The target is an MIT domain-containing protein from a Lokiarchaeota archaeon: MQAQSDQKLRAPTHLGLLLKEAGSIALQAVNLDKENHPASTIPLYLHAAHLILESTILLTNGQGRFDFVKKAEEYLHRAKALIAQEITRNAEDNRKVTQIVDMSR

The starting design is an 82-residue minibinder: DELRELRRFAARMPIVTQAAFRVFAILEEDDDDDDEDDDSDTNRVIRETMRDIADAIDEIKDFVREFLDELRSDDDDEAEAA

Backbone model:
């Protein structure tokens, strides 16, 4: 089973390129997440998840797929959580509770 | 067949990602500017769009979860045999 084909030297970079880009985007998302920039963070997590799912399509074995899809799920979950926070924050601004009717409850 | 489903959902990701880039760029931009007139309408449209994006993410997460469950089930066959 050595037919992993040196002939494909030019093609294999596609999967490698996707994974390298996915890693770079994910790192950017994590850094922005740490810096508390959710508006910039959300699209980057989605972009990283997209690239990982595309990489999974290029894989032909189930073990690699599980690991990649699990990572994509993690990024989708985080993006969803950040969006939920933004929806809540936007609703608070819209309610004009800036004068916080905090009755010392 | 599993790849066919995965490709279908992966193809939706760039659309969702672009929508997110557009919406959240607006939030960054409108920080101080357009507070006056259509605050409530603009904010409501933005929230509805964010909710639409979140719903699309949920659909993809549901598929991804099912996909993981299928992969795990195949592995469980091996554990049963051992």
């Amino acid at each position: 089973m050595q037919a992993q084909s040196d002939q494909k030297l030019r093609a294999p970079t596609h999967l490698g390129l996707l994974l390298k880009e996915a890693g770079s985007i994910a790192l950017q998302a994590v850094n922005l997440d740490k810096e508390n920039h959710p508006a910039s963070t959300i699209p980057l997590y989605l972009h990283a998840a997209h690239l990982i799912l595309e990489s999974t399509i290029l894989l032909t074995n189930g073990q690699g797929r599980f690991d990649f899809v699990k990572k994509a799920e993690e990024y989708l979950h985080r993006a969803k959580a950040l969006i939920a926070q933004e929806i809540t924050r936007n609703a608070e601004d819209n309610r004009k509770v800036t004068q916080i009717v905090d009755m010392s409850r | 067949d599993e790849l066919r489903e995965l490709r279908r959902f992966a193809a939706r990701m760039p659309i969702v990602t672009q929508a997110a880039f557009r919406v959240f760029a607006i939030l960054e931009e409108d920080d101080d500017d357009d507070d006056e007139d259509d605050d409530s309408d603009t904010n409501r449209v933005i929230r509805e769009t964010m909710r639409d994006i979140a719903d699309a993410i949920d659909e993809i997460k549901d598929f991804v979860r099912e996909f993981l469950d299928e992969l795990r089930s195949d592995d469980d066959d091996e554990a049963e045999a051992a």

The site is a long helical surface where hydrophobic target residues, including Leu46, Ile57, Phe66, Val69, Leu76 and Ile87, lie among charged ones such as Glu73, Lys80 and Glu86. The binder lays two helices along it. Each variant below is made from the best design so far, called the parent, and compared with it. All structures and outcomes are computed from models of the interface, not measured.

The first swap is L68K, in the binder's second helix, where Leu68 rests against target Phe66, Val69 and Lys70. The variant is predicted to bind more tightly than the starting design and becomes the parent. Lysine keeps all those contacts and adds a salt bridge to target Glu73. Its carbon chain likely stands in for leucine while its charged tip reaches the acid.

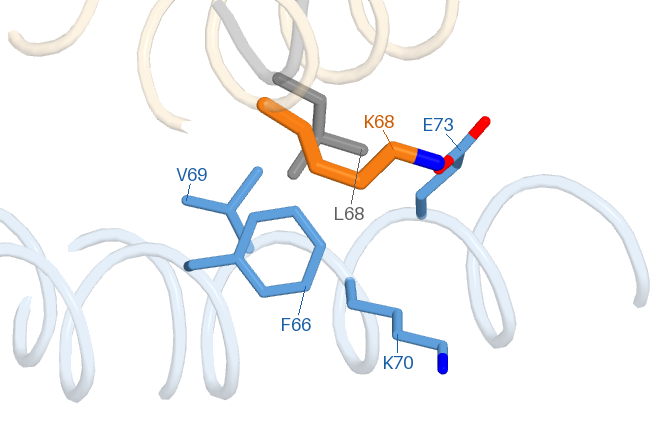
L68K beside target Phe66, Val69, Lys70 and Glu73, with the old side chain gray, the new one orange and target residues blue. The close-ups each come from a single predicted structure, whose polar contacts are dashed; the text goes by what most predictions agree on, which may be fewer bonds.

Next comes L27A+N43W+K61N+L71A. Binder Leu27 and Asn43 only graze the target, while Lys61 meets target Leu76 and His77, and Leu71 meets target Arg65 and Phe66. The modelled interface is far worse, and the parent stays. No reliable pose emerges, so contacts cannot explain the loss, though shortening two interface side chains may contribute.

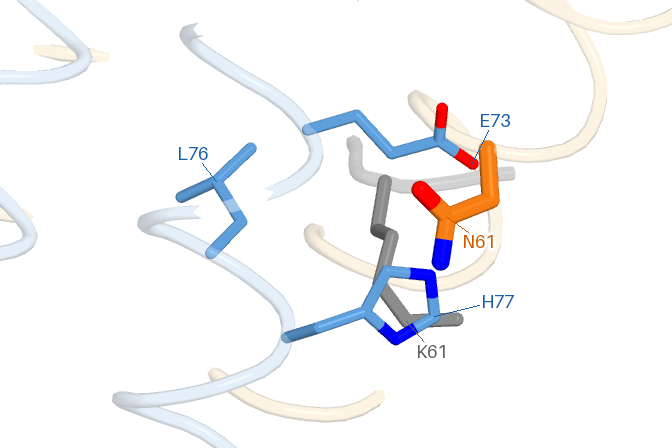
K61N with target Glu73, Leu76 and His77.

In L3M+P14K+S40R+K61M, the first helix's Leu3 and Pro14 touch target Arg65 and His50 respectively. On the second helix, binder Ser40 skims target Asn94, and Lys61 lies on target Leu76 and His77. Relative to the parent, this set is predicted to bind better, and all four swaps carry forward. Binder Met3 adds target Ile57, Lys14 and Met61 keep their predecessors' partners, and Arg40 has no stable contact. Binder Thr17 also gains a hydrogen bond to the backbone of target Leu46. Better hydrophobic packing is plausible, but no swap can be singled out.

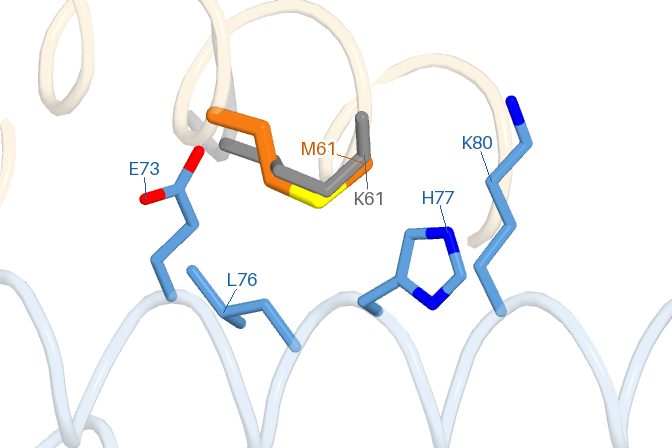
K61M among target Glu73, Leu76, His77 and Lys80.

F24A+N43L+M50L+R51L replaces binder Phe24, which sits on target Ala39, Ile42, Pro43 and Ile83, and Met50, which sits on target Glu86 and Ile87. Binder Asn43 and Arg51 make only glancing contact. The combination strengthens predicted binding and becomes the parent. Binder Leu43 now meets target Asp93, Asn94 and Val97, with a backbone hydrogen bond to target Asn90. Leu50 adds target Ile83, and Leu51 settles on target Ile87. This longer strip of packing along the second helix may outweigh the contacts that the small Ala24 gives up.

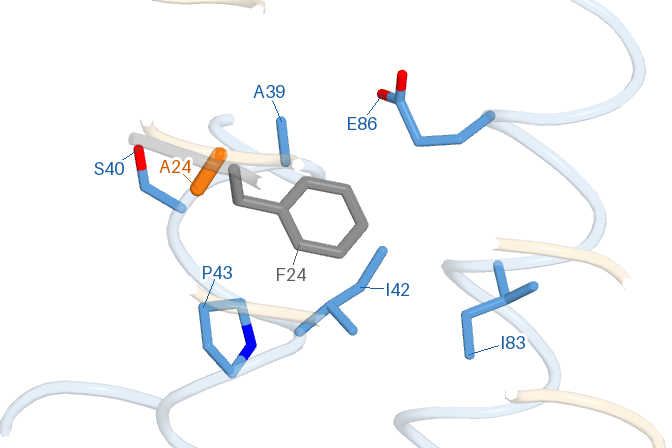
F24A near target Ala39, Ile42, Pro43 and Ile83.

A20E+L27S+L50W+R72Y alters the binder's marginal Leu27 and three packed residues: Ala20 on target Pro43, Leu50 on target Ile83, Glu86 and Ile87, and Arg72 on target Phe66. The variant is expected to bind far less tightly and is dropped. There is no dependable pose to inspect, although a charge at position 20 or bulk at 50 could be hard to accommodate.

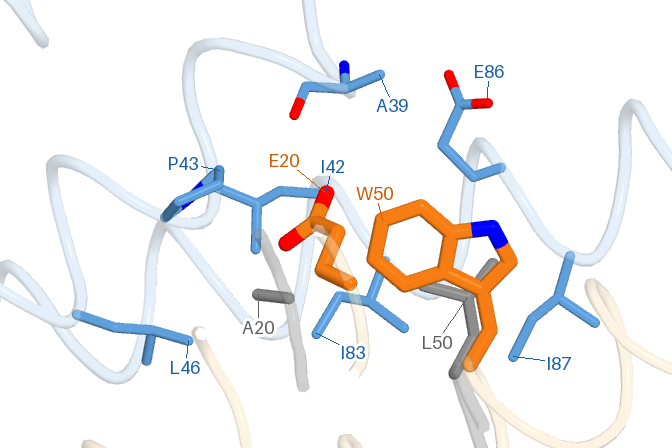
L50W and A20E with target Pro43, Ile83, Glu86 and Ile87.

M13L changes a first-helix methionine that contacts target Leu46, His50 and Leu76. Predicted binding is about the same, so the parent keeps Met13. Leucine holds the same partners and adds target Ala49, suggesting that either medium-sized hydrophobic side chain suits this patch.

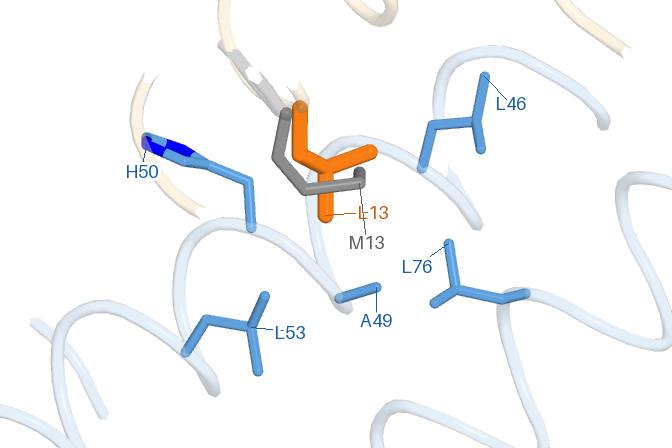
M13L against target Leu46, Ala49, His50 and Leu76.

L6K+L43A+L51Q+L71I replaces four binder leucines. Leu6 touches target Thr56 and Ile57, Leu43 the patch around target Asn94, Leu51 target Ile87, and Leu71 target Arg65 and Phe66. Against the parent, the prediction is far worse. Ile71 keeps its partners, but Lys6 loses target Thr56, and Ala43 and Gln51 hardly reach the target. Thinner hydrophobic packing in several places is the likely cost.

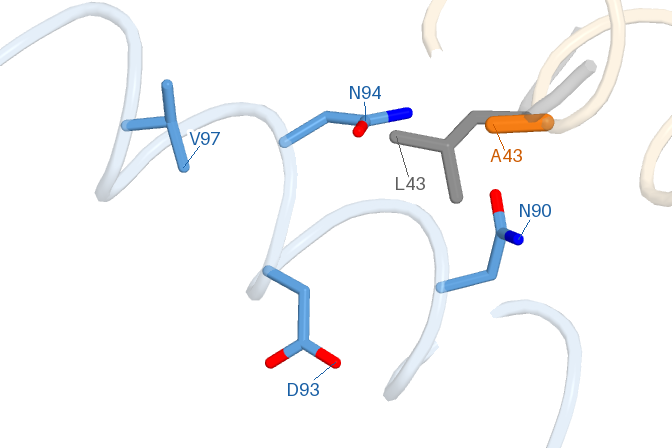
L43A opposite target Asn90, Asp93, Asn94 and Val97.

Late in the binder's second helix, R72I swaps an arginine that leans on target Phe66. It leaves computed binding essentially as is and is not kept. Isoleucine touches the same ring, so the contact seems not to need a charge.

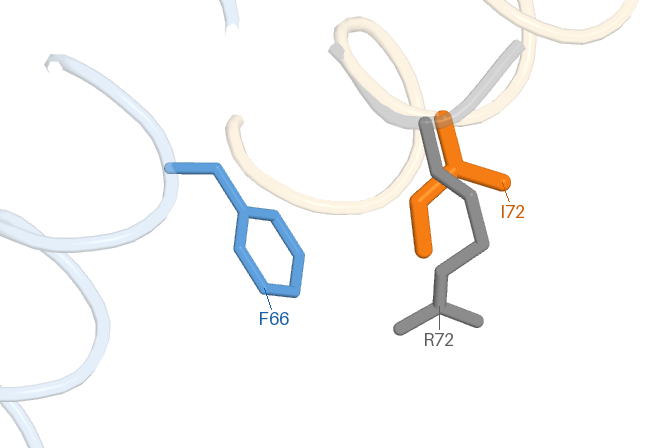
R72I beside target Phe66.

M61L revisits the binder methionine that lies on target Leu76 and His77. The variant is expected to bind about as well as the parent, which keeps Met61. Leucine retains both partners and also reaches target Glu73. The two side chains are similar in size and greasiness, which probably makes them interchangeable here.

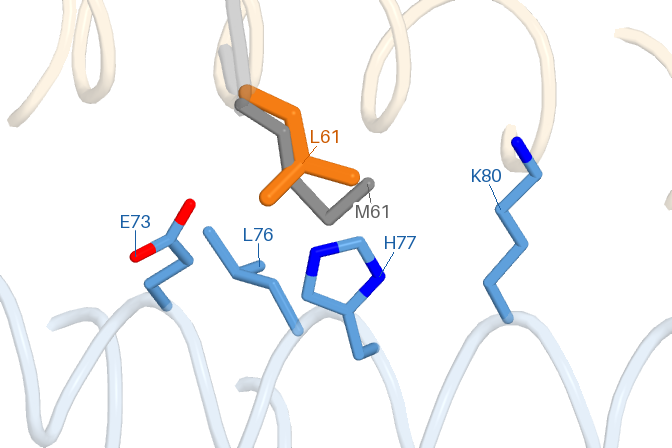
M61L with target Glu73, Leu76, His77 and Lys80.

F21D+R40K+L50H+V64R acts on both binder helices. Phe21 covers target Pro43 and Leu44, Arg40 touches target Val97, Leu50 sits by target Ile83 and Ile87, and Val64 meets target Val69 and Glu73. This variant is predicted to bind much less tightly. The model finds no convincing pose, so the reason is a guess: three hydrophobic contact residues turn polar or charged at once.

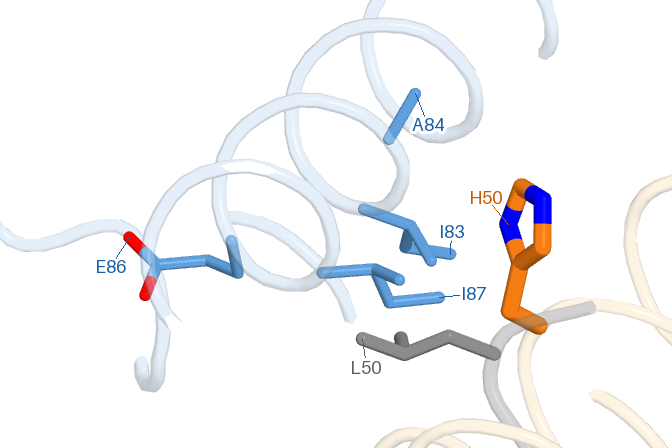
L50H with target Ile83, Ala84, Glu86 and Ile87.

F67H changes a second-helix phenylalanine lying against target Arg65 and Val69. The modelled interface binds worse, and Phe67 stays. Histidine makes no lasting contact, and binder Met3 loses target Arg65 as well. A smaller, more polar ring apparently cannot fill the same role.

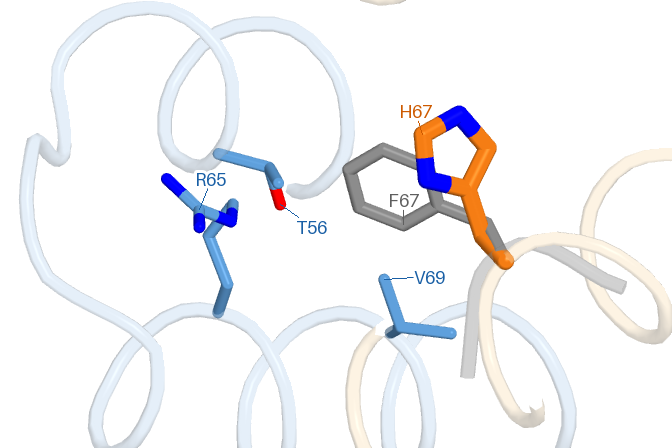
F67H near target Thr56, Arg65 and Val69.

In F9Y+L50R+F67T+L71Q, binder Phe9 starts at the fringe of target Leu53, and Leu50 on target Ile83, Glu86 and Ile87. Binder Phe67 and Leu71 together cover target Arg65, Phe66 and Val69. The set greatly weakens predicted binding and is discarded. Arg50 keeps its neighbours and forms a salt bridge with target Glu86, but Thr67 and Gln71 both let go of target Arg65, and Tyr9 finds no regular partner. The new charge pair seems unable to repay the loss of hydrophobic surface.

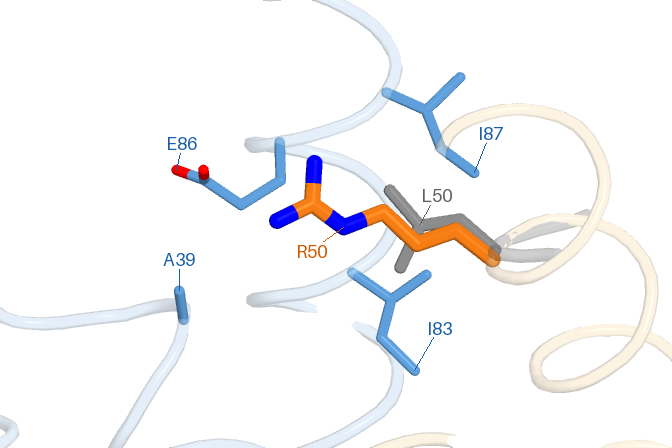
L50R beside target Ile83, Glu86 and Ile87.

R7E+R40M+R47E+I53T removes three binder arginines: Arg7 on target Ile57, Arg40 on target Val97, and Arg47, just within reach of target Asn90. It also replaces Ile53, which touches target Ile83. The variant is expected to bind less tightly, so the parent stands. All four new residues keep the same partners, and the contacts explain little. The large shift toward negative charge may matter, as may a polar threonine facing target Ile83.

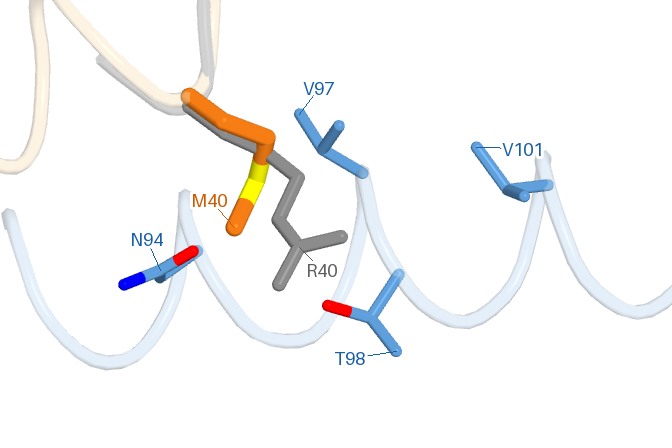
R40M with target Asn94, Val97, Thr98 and Val101.

K14L+I46Y+R72F+D75Q changes binder Lys14, on target His50, and Arg72, on target Phe66. Binder Ile46 and Asp75 merely brush target Asn90 and Gln63. The computed interface binds worse, and nothing carries forward. Leu14 and Phe72 hold the old contacts, Gln75 stays marginal, and Tyr46 makes a hydrogen bond to target Glu86. Nearby, however, binder Leu43 loses its hydrogen bond and its contact with target Asp93, and Arg40 leaves target Val97. The bulky tyrosine may be nudging this stretch of helix away.

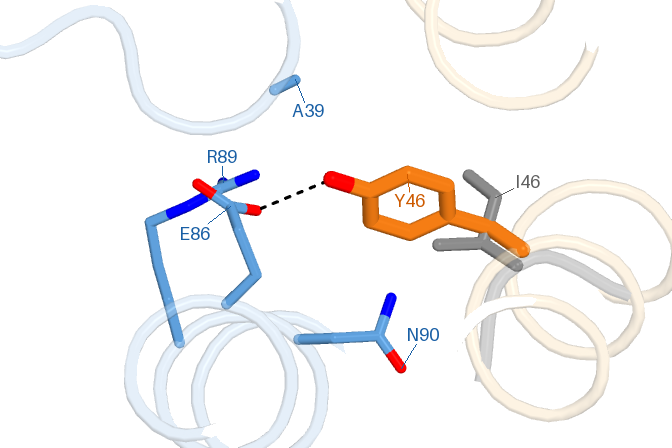
I46Y among target Ala39, Glu86, Arg89 and Asn90.

In L6Y+R40M+I60W+V64Y, binder Leu6 begins on target Thr56 and Ile57, Arg40 on target Val97, and Val64 on target Val69 and Glu73. Ile60 lightly touches target Leu53 and Leu76. Relative to the parent, predicted binding is far worse. The binder adopts a different pose, with Trp60 on target Ile87 and the other three new residues lacking consistent contacts. Three large rings may simply not fit the original arrangement.

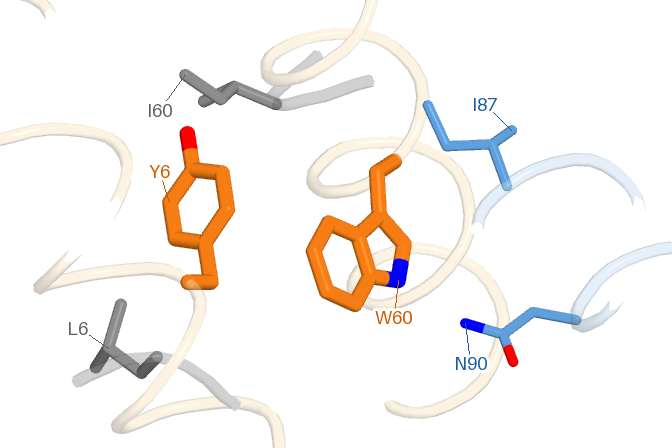
I60W and L6Y with target Ile87 and Asn90, the old binder laid onto the new pose.

M13G+R47T+I60F+K68I replaces binder Met13, on target Leu46, His50 and Leu76, and Lys68, which pairs with target Glu73. Binder Arg47 and Ile60 have only faint contacts. The swaps sharply weaken modelled binding and are dropped. Thr47 picks up target Ile87 and Phe60 meets target Leu76, but Gly13 scarcely reaches the target and Ile68 cannot form the salt bridge. Those losses probably dominate, and glycine may also loosen the first helix.

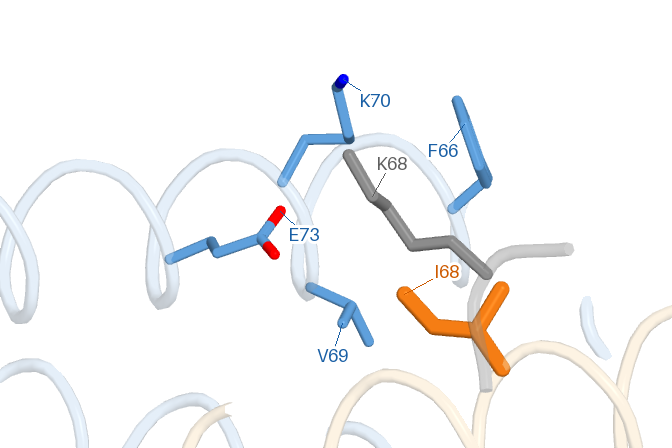
K68I beside target Phe66, Val69, Lys70 and Glu73.

A54I enlarges an alanine in the binder's second helix that just grazes target Ile83. The variant is predicted to bind about as well as the parent, so Ala54 stays. Isoleucine makes fuller contact with target Ile83, while binder Ile57 loses target Lys80. The gain and loss may roughly cancel.

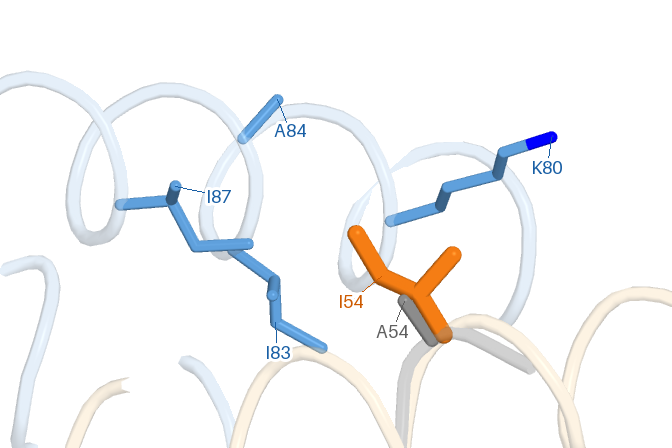
A54I opposite target Lys80, Ile83, Ala84 and Ile87.

M13H+K14Y+M61L+K68N changes binder Met13 and Lys14, which share target His50, along with Met61 on target Leu76 and His77, and Lys68 on the patch from target Phe66 to Glu73. The modelled interface binds far worse. His13 makes a hydrogen bond to the backbone of target Leu46 but loses target Leu76, Tyr14 has no firm contact, and Asn68 keeps only target Val69. Since M61L alone makes little difference, the other swaps are the likelier causes, through poorer packing and the missing salt bridge.

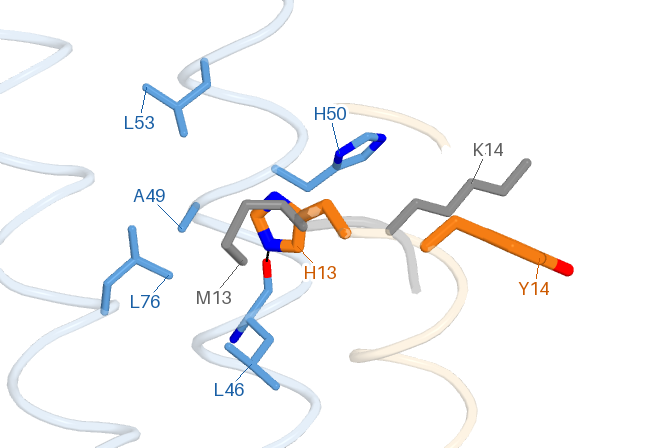
M13H and K14Y with target Leu46, Ala49, His50 and Leu76.

L6W+A10L+D58A+L71D replaces binder Leu6, on target Thr56 and Ile57, and Ala10, which skims the same target helix. Binder Asp58 forms a salt bridge with target Lys80, and Leu71 rests on target Arg65 and Phe66. Relative to the parent, this set is expected to bind far worse. Leu10 fills in against target His50, Leu53, Glu54 and Ile57, and Trp6 meets target Leu53 and Ile57. But Ala58 gives up its salt bridge, and Asp71 pairs with target Arg65 while leaving target Phe66. Those losses, perhaps with crowding along the first helix, appear to outweigh the new contacts.

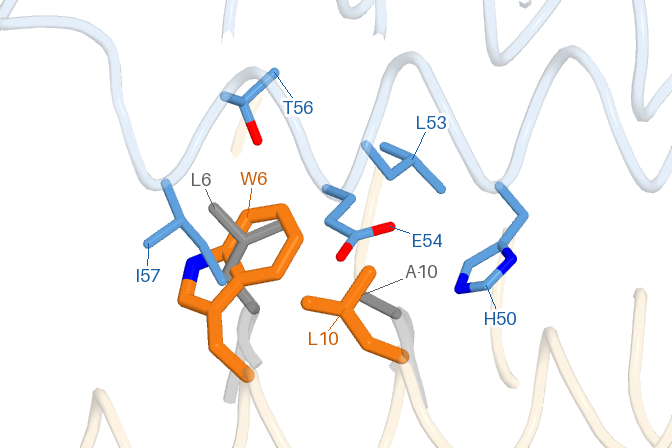
A10L and L6W against target His50, Leu53, Glu54, Thr56 and Ile57.

The best design overall carries L3M+P14K+F24A+S40R+N43L+M50L+R51L+K61M+L68K. Its interface is confidently modelled, and it is predicted to bind far better than the starting design: DEMRELRRFAARMKIVTQAAFRVAAILEEDDDDDDEDDDRDTLRVIRETLLDIADAIDEIMDFVREFKDELRSDDDDEAEAA

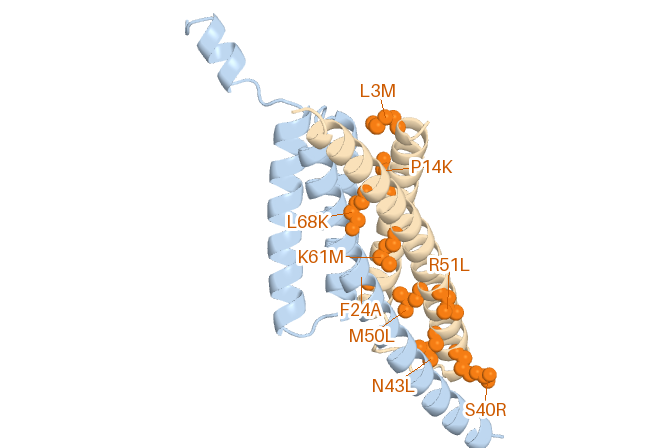
The final complex, with the target pale blue, the binder pale orange and side chains that differ from the start as orange spheres.

For this target, the predictions favor a long strip of mostly medium-sized hydrophobic side chains across both binder helices. On the first, Met3 and Leu6 cover target Ile57, methionine or leucine at 13 fits against target Leu46 and Leu76, and Ala20 and Phe21 meet target Pro43. On the second, leucines at 43, 50 and 51 follow the surface from target Ile83 to Val97, methionine or leucine at 61 lies on target Leu76, and Val64, Phe67 and Leu71 cover the patch around target Phe66 and Val69. Two salt bridges accompany the strip, from binder Asp58 to target Lys80 and from binder Lys68 to target Glu73. Single swaps support Lys68 and Phe67 most directly and show that positions 54 and 72 tolerate isoleucine; most other preferences are inferred from combined swaps.

The predictions go against variants that shrink several packed side chains, put polar ones at binder positions 13, 50, 67 or 71, or crowd the interface with large rings. An added hydrogen bond or salt bridge is no guarantee of a computed gain. It looks most useful when, as with Lys68, the existing packing is preserved.